# Side-chain replacements in a minibinder against a Sphingomonas acyltransferase

A helix-borne tryptophan is the landmark of this site on the target, 1-acyl-sn-glycerol-3-phosphate acyltransferase from Sphingomonas. The site also takes in helical leucines, a β-strand and an arginine-bearing loop.

Target sequence: MVFVANHLSWIDILLLSGATGTAFIAKAELRRAPLVGWLCTLNATIFVSRADRMAVTAQIAQLRDTLARDWPVTLFPEGTTGDGVTLLPFKAALLAALDPPPPGVRVQPVRIDYGPATHELAWVGDEPGQHHAARVLKRRGSFVATLHFAEPFAPADFGNRKAIATEARRRIEAL

Starting 64-residue minibinder: QREFDAPVGDAGPARYRVVTDTDDDGNLFMIFRDLDHPEADLVVVTFELKGGRLVPSIRREPPQ

Predicted structure:
Amino acid sequence: MVFVANHLSWIDILLLSGATGTAFIAKAELRRAPLVGWLCTLNATIFVSRADRMAVTAQIAQLRDTLARDWPVTLFPEGTTGDGVTLLPFKAALLAALDPPPPGVRVQPVRIDYGPATHELAWVGDEPGQHHAARVLKRRGSFVATLHFAEPFAPADFGNRKAIATEARRRIEAL
Amino acid sequence: QREFDAPVGDAGPARYRVVTDTDDDGNLFMIFRDLDHPEADLVVVTFELKGGRLVPSIRREPPQ
Repeated sequence: MVFVANHLSWIDILLLSGATGTAFIAKAELRRAPLVGWLCTLNATIFVSRADRMAVTAQIAQLRDTLARDWPVTLFPEGTTGDGVTLLPFKAALLAALDPPPPGVRVQPVRIDYGPATHELAWVGDEPGQHHAARVLKRRGSFVATLHFAEPFAPADFGNRKAIATEARRRIEAL
Repeated sequence: QREFDAPVGDAGPARYRVVTDTDDDGNLFMIFRDLDHPEADLVVVTFELKGGRLVPSIRREPPQ
């Protein structure tokens, strides 16, 4: 399974890991980041370098290998965290791993939703990540986080990685 | 490793109550309660400040 999700906060990683046991893809430099580096070690995170197109080809191969082992992977195709109101355009580069897909691999769109707490929890604008993490952790009280799962689809039913991205985005918006 | 529990079409959303607070020792913590499986263990993440660094740890606890 490939989960394709909107991205709001580092909390998303804990929720998706707990609910699905999914792996993630993260930039290799994030391995050393204090909070984010630890989050990446909770599951089989695929660390990637964005040095050039040859590096992207190796990342696609690693993603295909992980999926062939029946390990779920989550992609955040917005490329950054959003506000939870407006879904950013999807980057389709890693969806090349699904054109053609490994046998039996499906795409499941996911919408992450923090309800009334979204504007407080979303990591948007120029807020430094350390400041955002501290602000969230010092918040006292509770909120309800919801993972909305759309119906999975076969990526082979769509002509290319851009069509896959467009359909996943459409289904997330409908949640 | 968790089993995939949100299958095709008929699965409802996965819902968690997330609590953030500070314990008596000044450590920050988060508690995740699965609202769809109230018998499931709570997931507790504790953030201990050591030498200017947040040191996270994770554990499971029985639900109340």

Initially, the binder's first strand paired with the target strand around Phe143 and Ala145, while its other strands covered helical residues including that tryptophan, Trp38. All structures and outcomes here were computed, so they are plausible estimates and not measurements. Each step altered the reference, meaning the best binder so far.

## Step 1: Phe4→Arg

Phe4, in the binder's N-terminal loop, had no stable contact with the target. Arginine left predicted binding about the same and was not kept. It found no partner either, although binder residues 10 to 12 gained contacts.

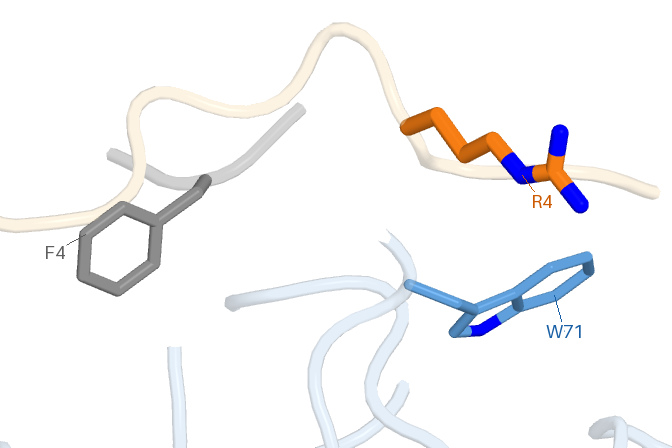
Phe4→Arg near target Trp71, with the old binder overlaid on the new pose (old side chain gray, new orange, target blue). Each close-up shows one of several predicted models, with close polar atoms joined by dashes; the description keeps to bonds found in a majority of the models.

## Step 2: Asp5→Thr

Neighbouring Asp5 also lacked a lasting contact. The threonine variant was a better predicted binder and became the reference. Thr5 did not engage the target, but binder Arg2 now met target Ala19 and Thr20, and binder Glu3 formed a backbone hydrogen bond with target Gly18. The benefit was probably indirect, through the way the loop settled.

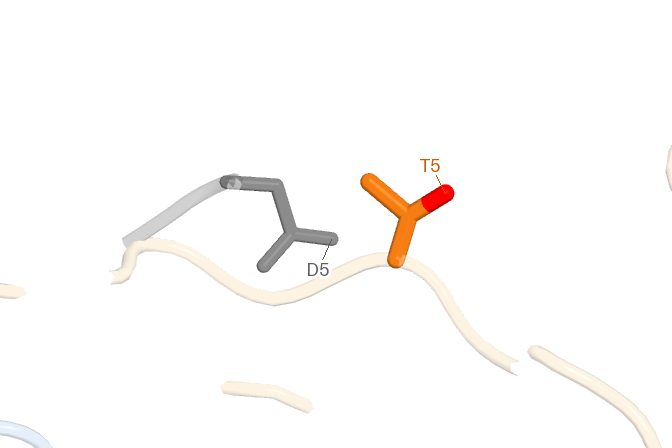
Asp5→Thr, with the binders overlaid and no target residue near enough to draw.

## Step 3: Gln1→Glu

The binder's first residue made a backbone hydrogen bond to target Asn43. With glutamate, the modelled interaction got weaker. The pose shifted, that bond disappeared, and binder Arg2 and Glu3 lost their recent contacts. Added negative charge may have unsettled the loop.

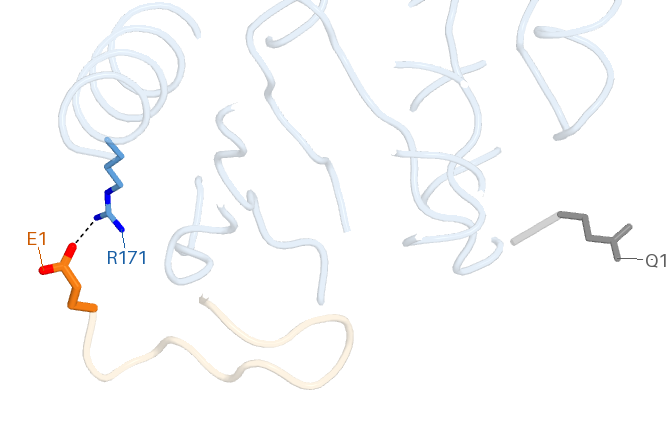
Gln1→Glu near target Arg171, with the binders overlaid.

## Step 4: Phe4→Ile/Asp10→Trp

In the reference, Phe4 now lay against target Leu15, Gly18 and Ala19, while the backbone of loop residue Asp10 bonded to target Gln108. The pair was predicted to diminish binding. Trp10 kept that bond and reached target Phe3, Thr20 and Phe149, but Ile4 disengaged and binder Arg2 and Glu3 lost contacts. The new packing apparently could not offset the loosened N-terminus, though neither replacement was tested alone.

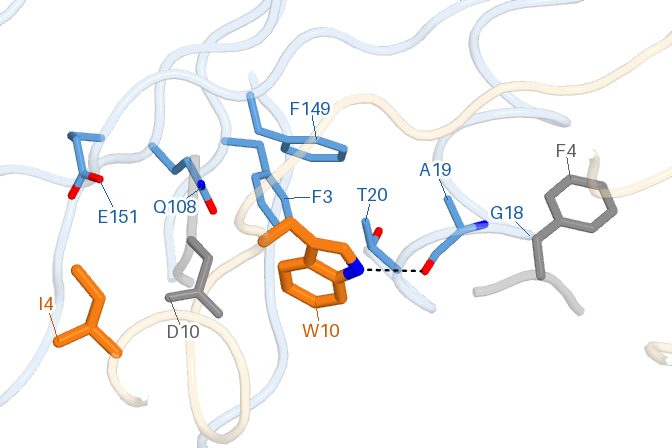
Phe4→Ile/Asp10→Trp with target Phe3, Gly18, Ala19, Thr20, Gln108 and Phe149.

## Step 5: Val18→Tyr

Val18, on the binder's first strand, met target Phe143 through both packing and backbone pairing. Tyrosine made a far poorer predicted binder. It kept those contacts, reached target Ile11, Leu15 and Ala145, and hydrogen-bonded to the Leu15 backbone, yet the binder's N-terminal contacts rearranged. Perhaps the large ring crowded the surface that the loop needed. A residue can touch more of the target while the design suffers.

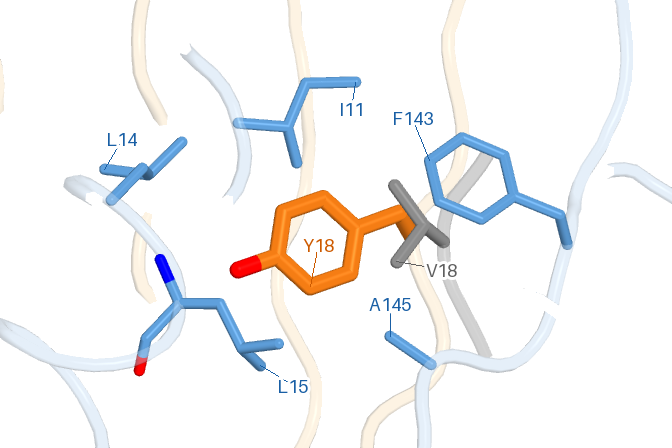
Val18→Tyr among target Ile11, Leu14, Leu15, Phe143 and Ala145.

## Step 6: Phe4→Tyr/Phe32→Met

Phe4 rested on target Leu15, Gly18 and Ala19, and second-strand Phe32 on target Leu14 and Leu15. This variant was inferior by the score. Met32 retained both leucines, whereas Tyr4 moved to target Gly21 and binder Arg2 and Glu3 lost contacts. Loop displacement is a plausible cause, but a cost from methionine cannot be excluded.

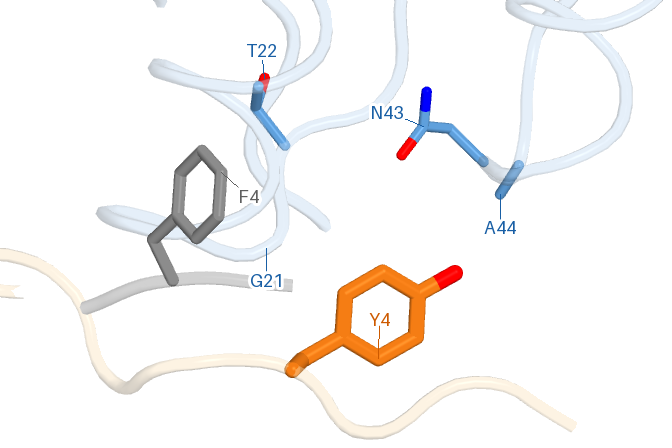
Phe4→Tyr near target Gly21, Thr22, Asn43 and Ala44, with the binders overlaid.

## Step 7: Glu3→Phe/Leu28→Thr

Glu3 lay against target Gly18 and bonded to its backbone, while second-strand Leu28 touched target Leu137 and Lys138. Together the replacements were expected to enhance affinity, and both joined Thr5 in the reference. Phe3 preserved the Gly18 interactions, and Thr28 kept only Leu137. These contacts do not explain the gain, and neither replacement can take sole credit.

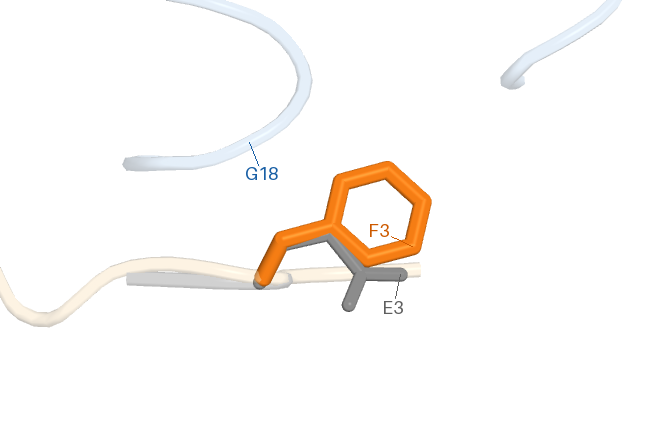
Glu3→Phe beside target Gly18.

## Step 8: Val19→Thr/Ile58→Arg

First-strand Val19 only grazed target Gly141 and Ser142, while fourth-strand Ile58 sat against target Trp38 and Leu42. The modelled interaction weakened. Thr19 settled against Ser142, but Arg58 scarcely reached Trp38 and left Leu42. A charged side chain probably suited this hydrophobic patch poorly.

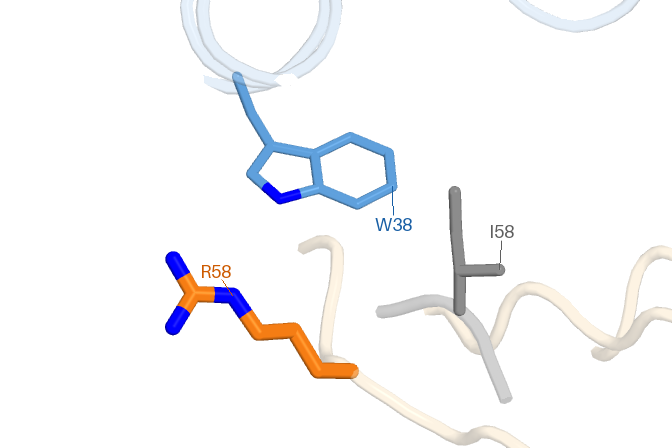
Ile58→Arg beside target Trp38, with the binders overlaid.

## Step 9: Val19→Thr

Here Val19, with its marginal hold on target Gly141 and Ser142, was replaced alone. Predicted binding was essentially unchanged, and the reference stayed. Thr19 again leaned on Ser142. Its neutrality points to Arg58 as the liability in the previous step.

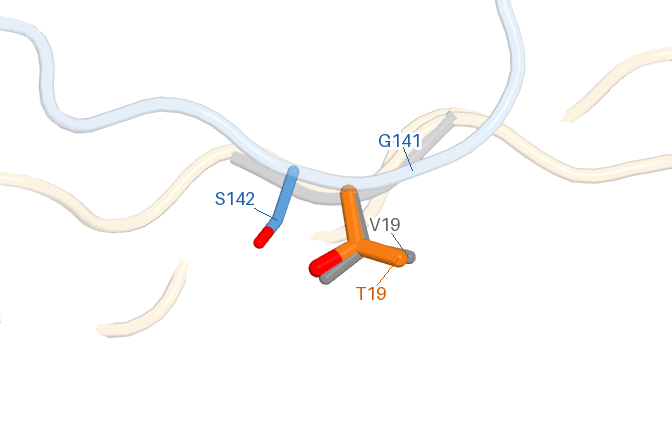
Val19→Thr beside target Gly141 and Ser142.

## Step 10: Leu54→Ile

Leu54, on the binder's fourth strand, just brushed target Leu35. Isoleucine was about equal by the score and was not adopted. It made no persistent contact, suggesting that the original touch contributed little.

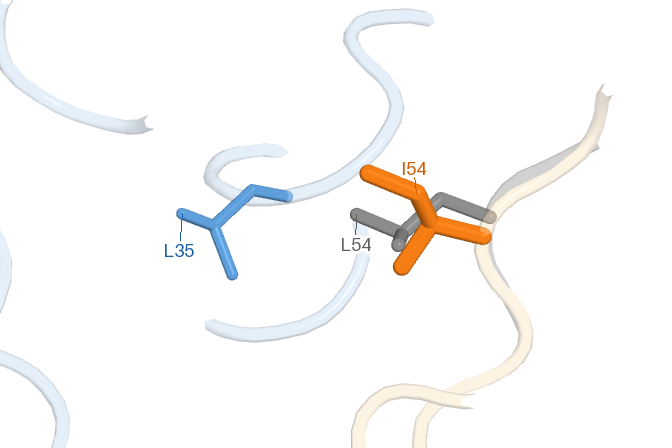
Leu54→Ile near target Leu35.

## Step 11: Phe3→Ser

Binder Phe3 held target Gly18 through packing and a backbone hydrogen bond. Serine was expected to reduce affinity. It came away from the target, and binder Arg2 lost target Ala19 and Thr20. Since both glutamate and phenylalanine could hold Gly18, serine's small size may have mattered more than its polarity.

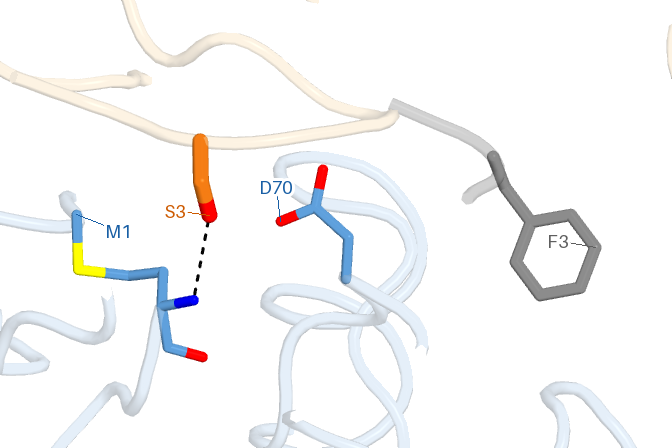
Phe3→Ser near target Met1 and Asp70, with the binders overlaid.

## Step 12: Gly9→Glu/Phe32→Gln

The backbone of loop residue Gly9 bonded to target Gln108, and Phe32 covered target Leu14 and Leu15. The result was a poorer predicted binder. Glu9 traded that bond for contact with target Met1, Gln32 hardly reached the leucines, and the N-terminal contacts shifted. Losing glycine's flexibility, placing an amide against leucines, or both could be responsible.

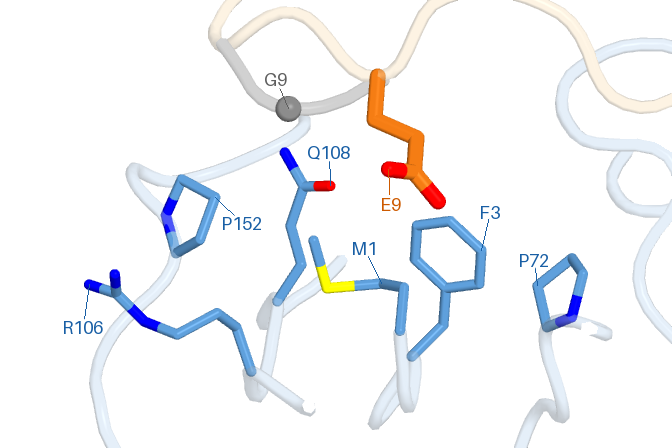
Gly9→Glu with target Met1, Phe3, Pro72, Arg106, Gln108 and Pro152.

## Step 13: Asp10→Gln/Tyr16→Leu

Asp10 bonded through its backbone to target Gln108, while first-strand Tyr16 paired with target Ala145 and touched Leu147. Expected affinity held roughly level, leaving the reference in place. Both backbone bonds survived, Leu16 lost the Leu147 contact, and binder Pro7 and Ala11 gained hydrogen bonds. Reliance on the backbone may explain this tolerance.

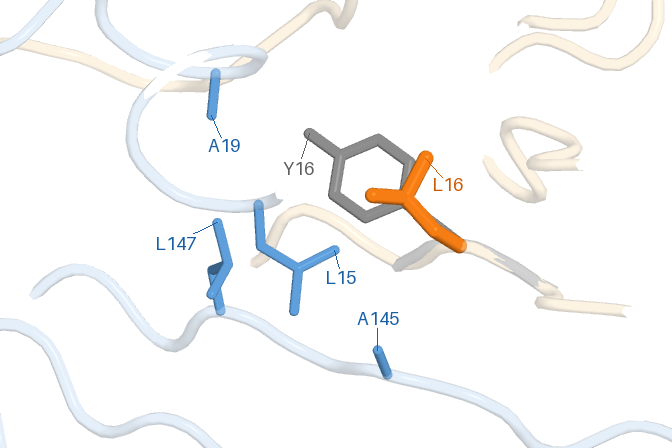
Tyr16→Leu among target Leu15, Ala19, Ala145 and Leu147.

## Step 14: Pro56→Leu

Pro56, on the binder's fourth strand, rested on target Trp38. Leucine made no clear difference to the modelled interaction and was not retained. It met target Leu35 and Leu39 instead, with some reshuffling of the binder's N-terminal loop. One hydrophobic contact seemingly stood in for another.

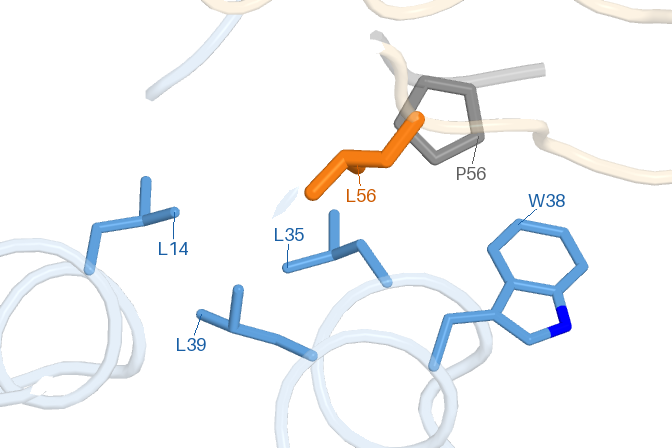
Pro56→Leu among target Leu14, Leu35, Trp38 and Leu39.

## Step 15: Phe4→Tyr/Tyr16→Leu

Phe4 contacted target Leu15, Gly18 and Ala19, and Tyr16 met target Ala145 and Leu147. The combination was predicted to diminish binding. Tyr4 kept the phenylalanine's contacts, Leu16 kept its backbone pairing but turned to target Leu15, and binder Arg15 left target Thr146. The contacts offer no clear cause. Leu16 had been tolerated in another pair, which casts suspicion on tyrosine's added hydroxyl without isolating it.

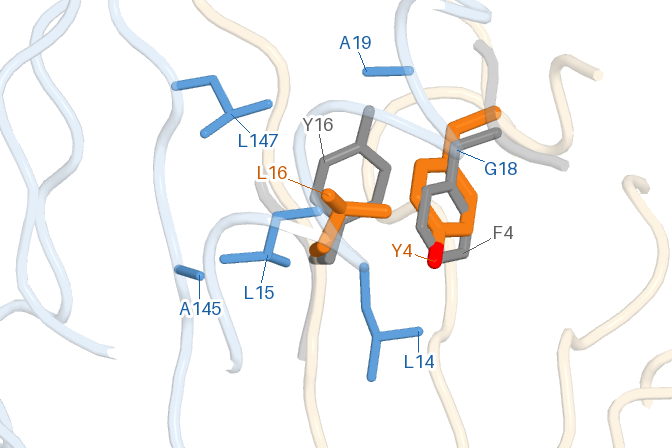
Phe4→Tyr/Tyr16→Leu with target Leu14, Leu15, Gly18, Ala19, Ala145 and Leu147.

## Step 16: Thr22→Ile/Phe32→Glu

First-strand Thr22 hydrogen-bonded to target Arg140, and Phe32 lay over target Leu14 and Leu15. This variant was far inferior by the score. It could not be placed reliably on the target, so no new contacts could be read. Isoleucine lacks threonine's hydroxyl, and burying a carboxylate against leucines is costly, so either replacement may have contributed.

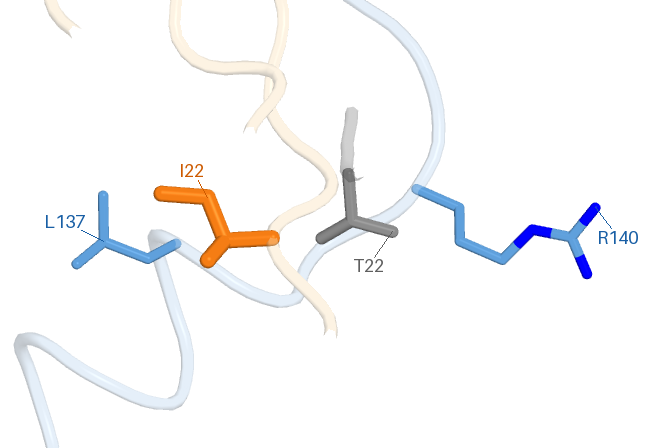
Thr22→Ile near target Leu137 and Arg140.

## The resulting design and what the target wants

The best design came from step 7 and carried Glu3→Phe/Asp5→Thr/Leu28→Thr. It was a far better predicted binder than the start, with a confidently modelled interface.

Final sequence: QRFFTAPVGDAGPARYRVVTDTDDDGNTFMIFRDLDHPEADLVVVTFELKGGRLVPSIRREPPQ

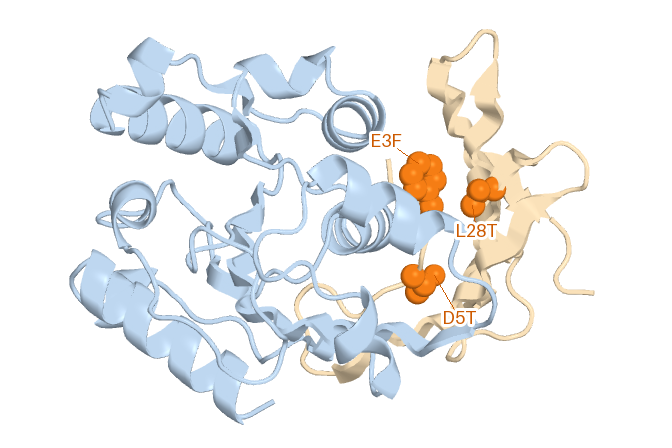
The final complex, with the target pale blue, the binder pale orange and the side chains changed from the start as orange spheres.

The predictions favor a binder whose first strand pairs with the target from Gly141 to Phe149, through the backbones of binder residues 12, 14, 16, 18 and 20. Compact valine was much preferred to tyrosine at binder position 18, while position 19 accepted threonine. Binder Asp21 and Thr22 supplied polar partners for target Arg140, though their separate worth was untested.

Over the helices, the predictions favor hydrophobic side chains: binder Phe32 on target Leu14 and Leu15, and binder Ile58 on target Trp38 and Leu42, with proline or leucine at binder position 56. They also favor an N-terminal loop seated along target Gly18 to Thr20, best achieved with binder Gln1, Phe3, Phe4 and Thr5.

The binder replacements they argue against are glutamate at 1, serine at 3, tyrosine at 18 and probably arginine at 58. Evidence from pairs alone also discourages polar or charged residues at 32, and replacing Phe4 once its loop is seated.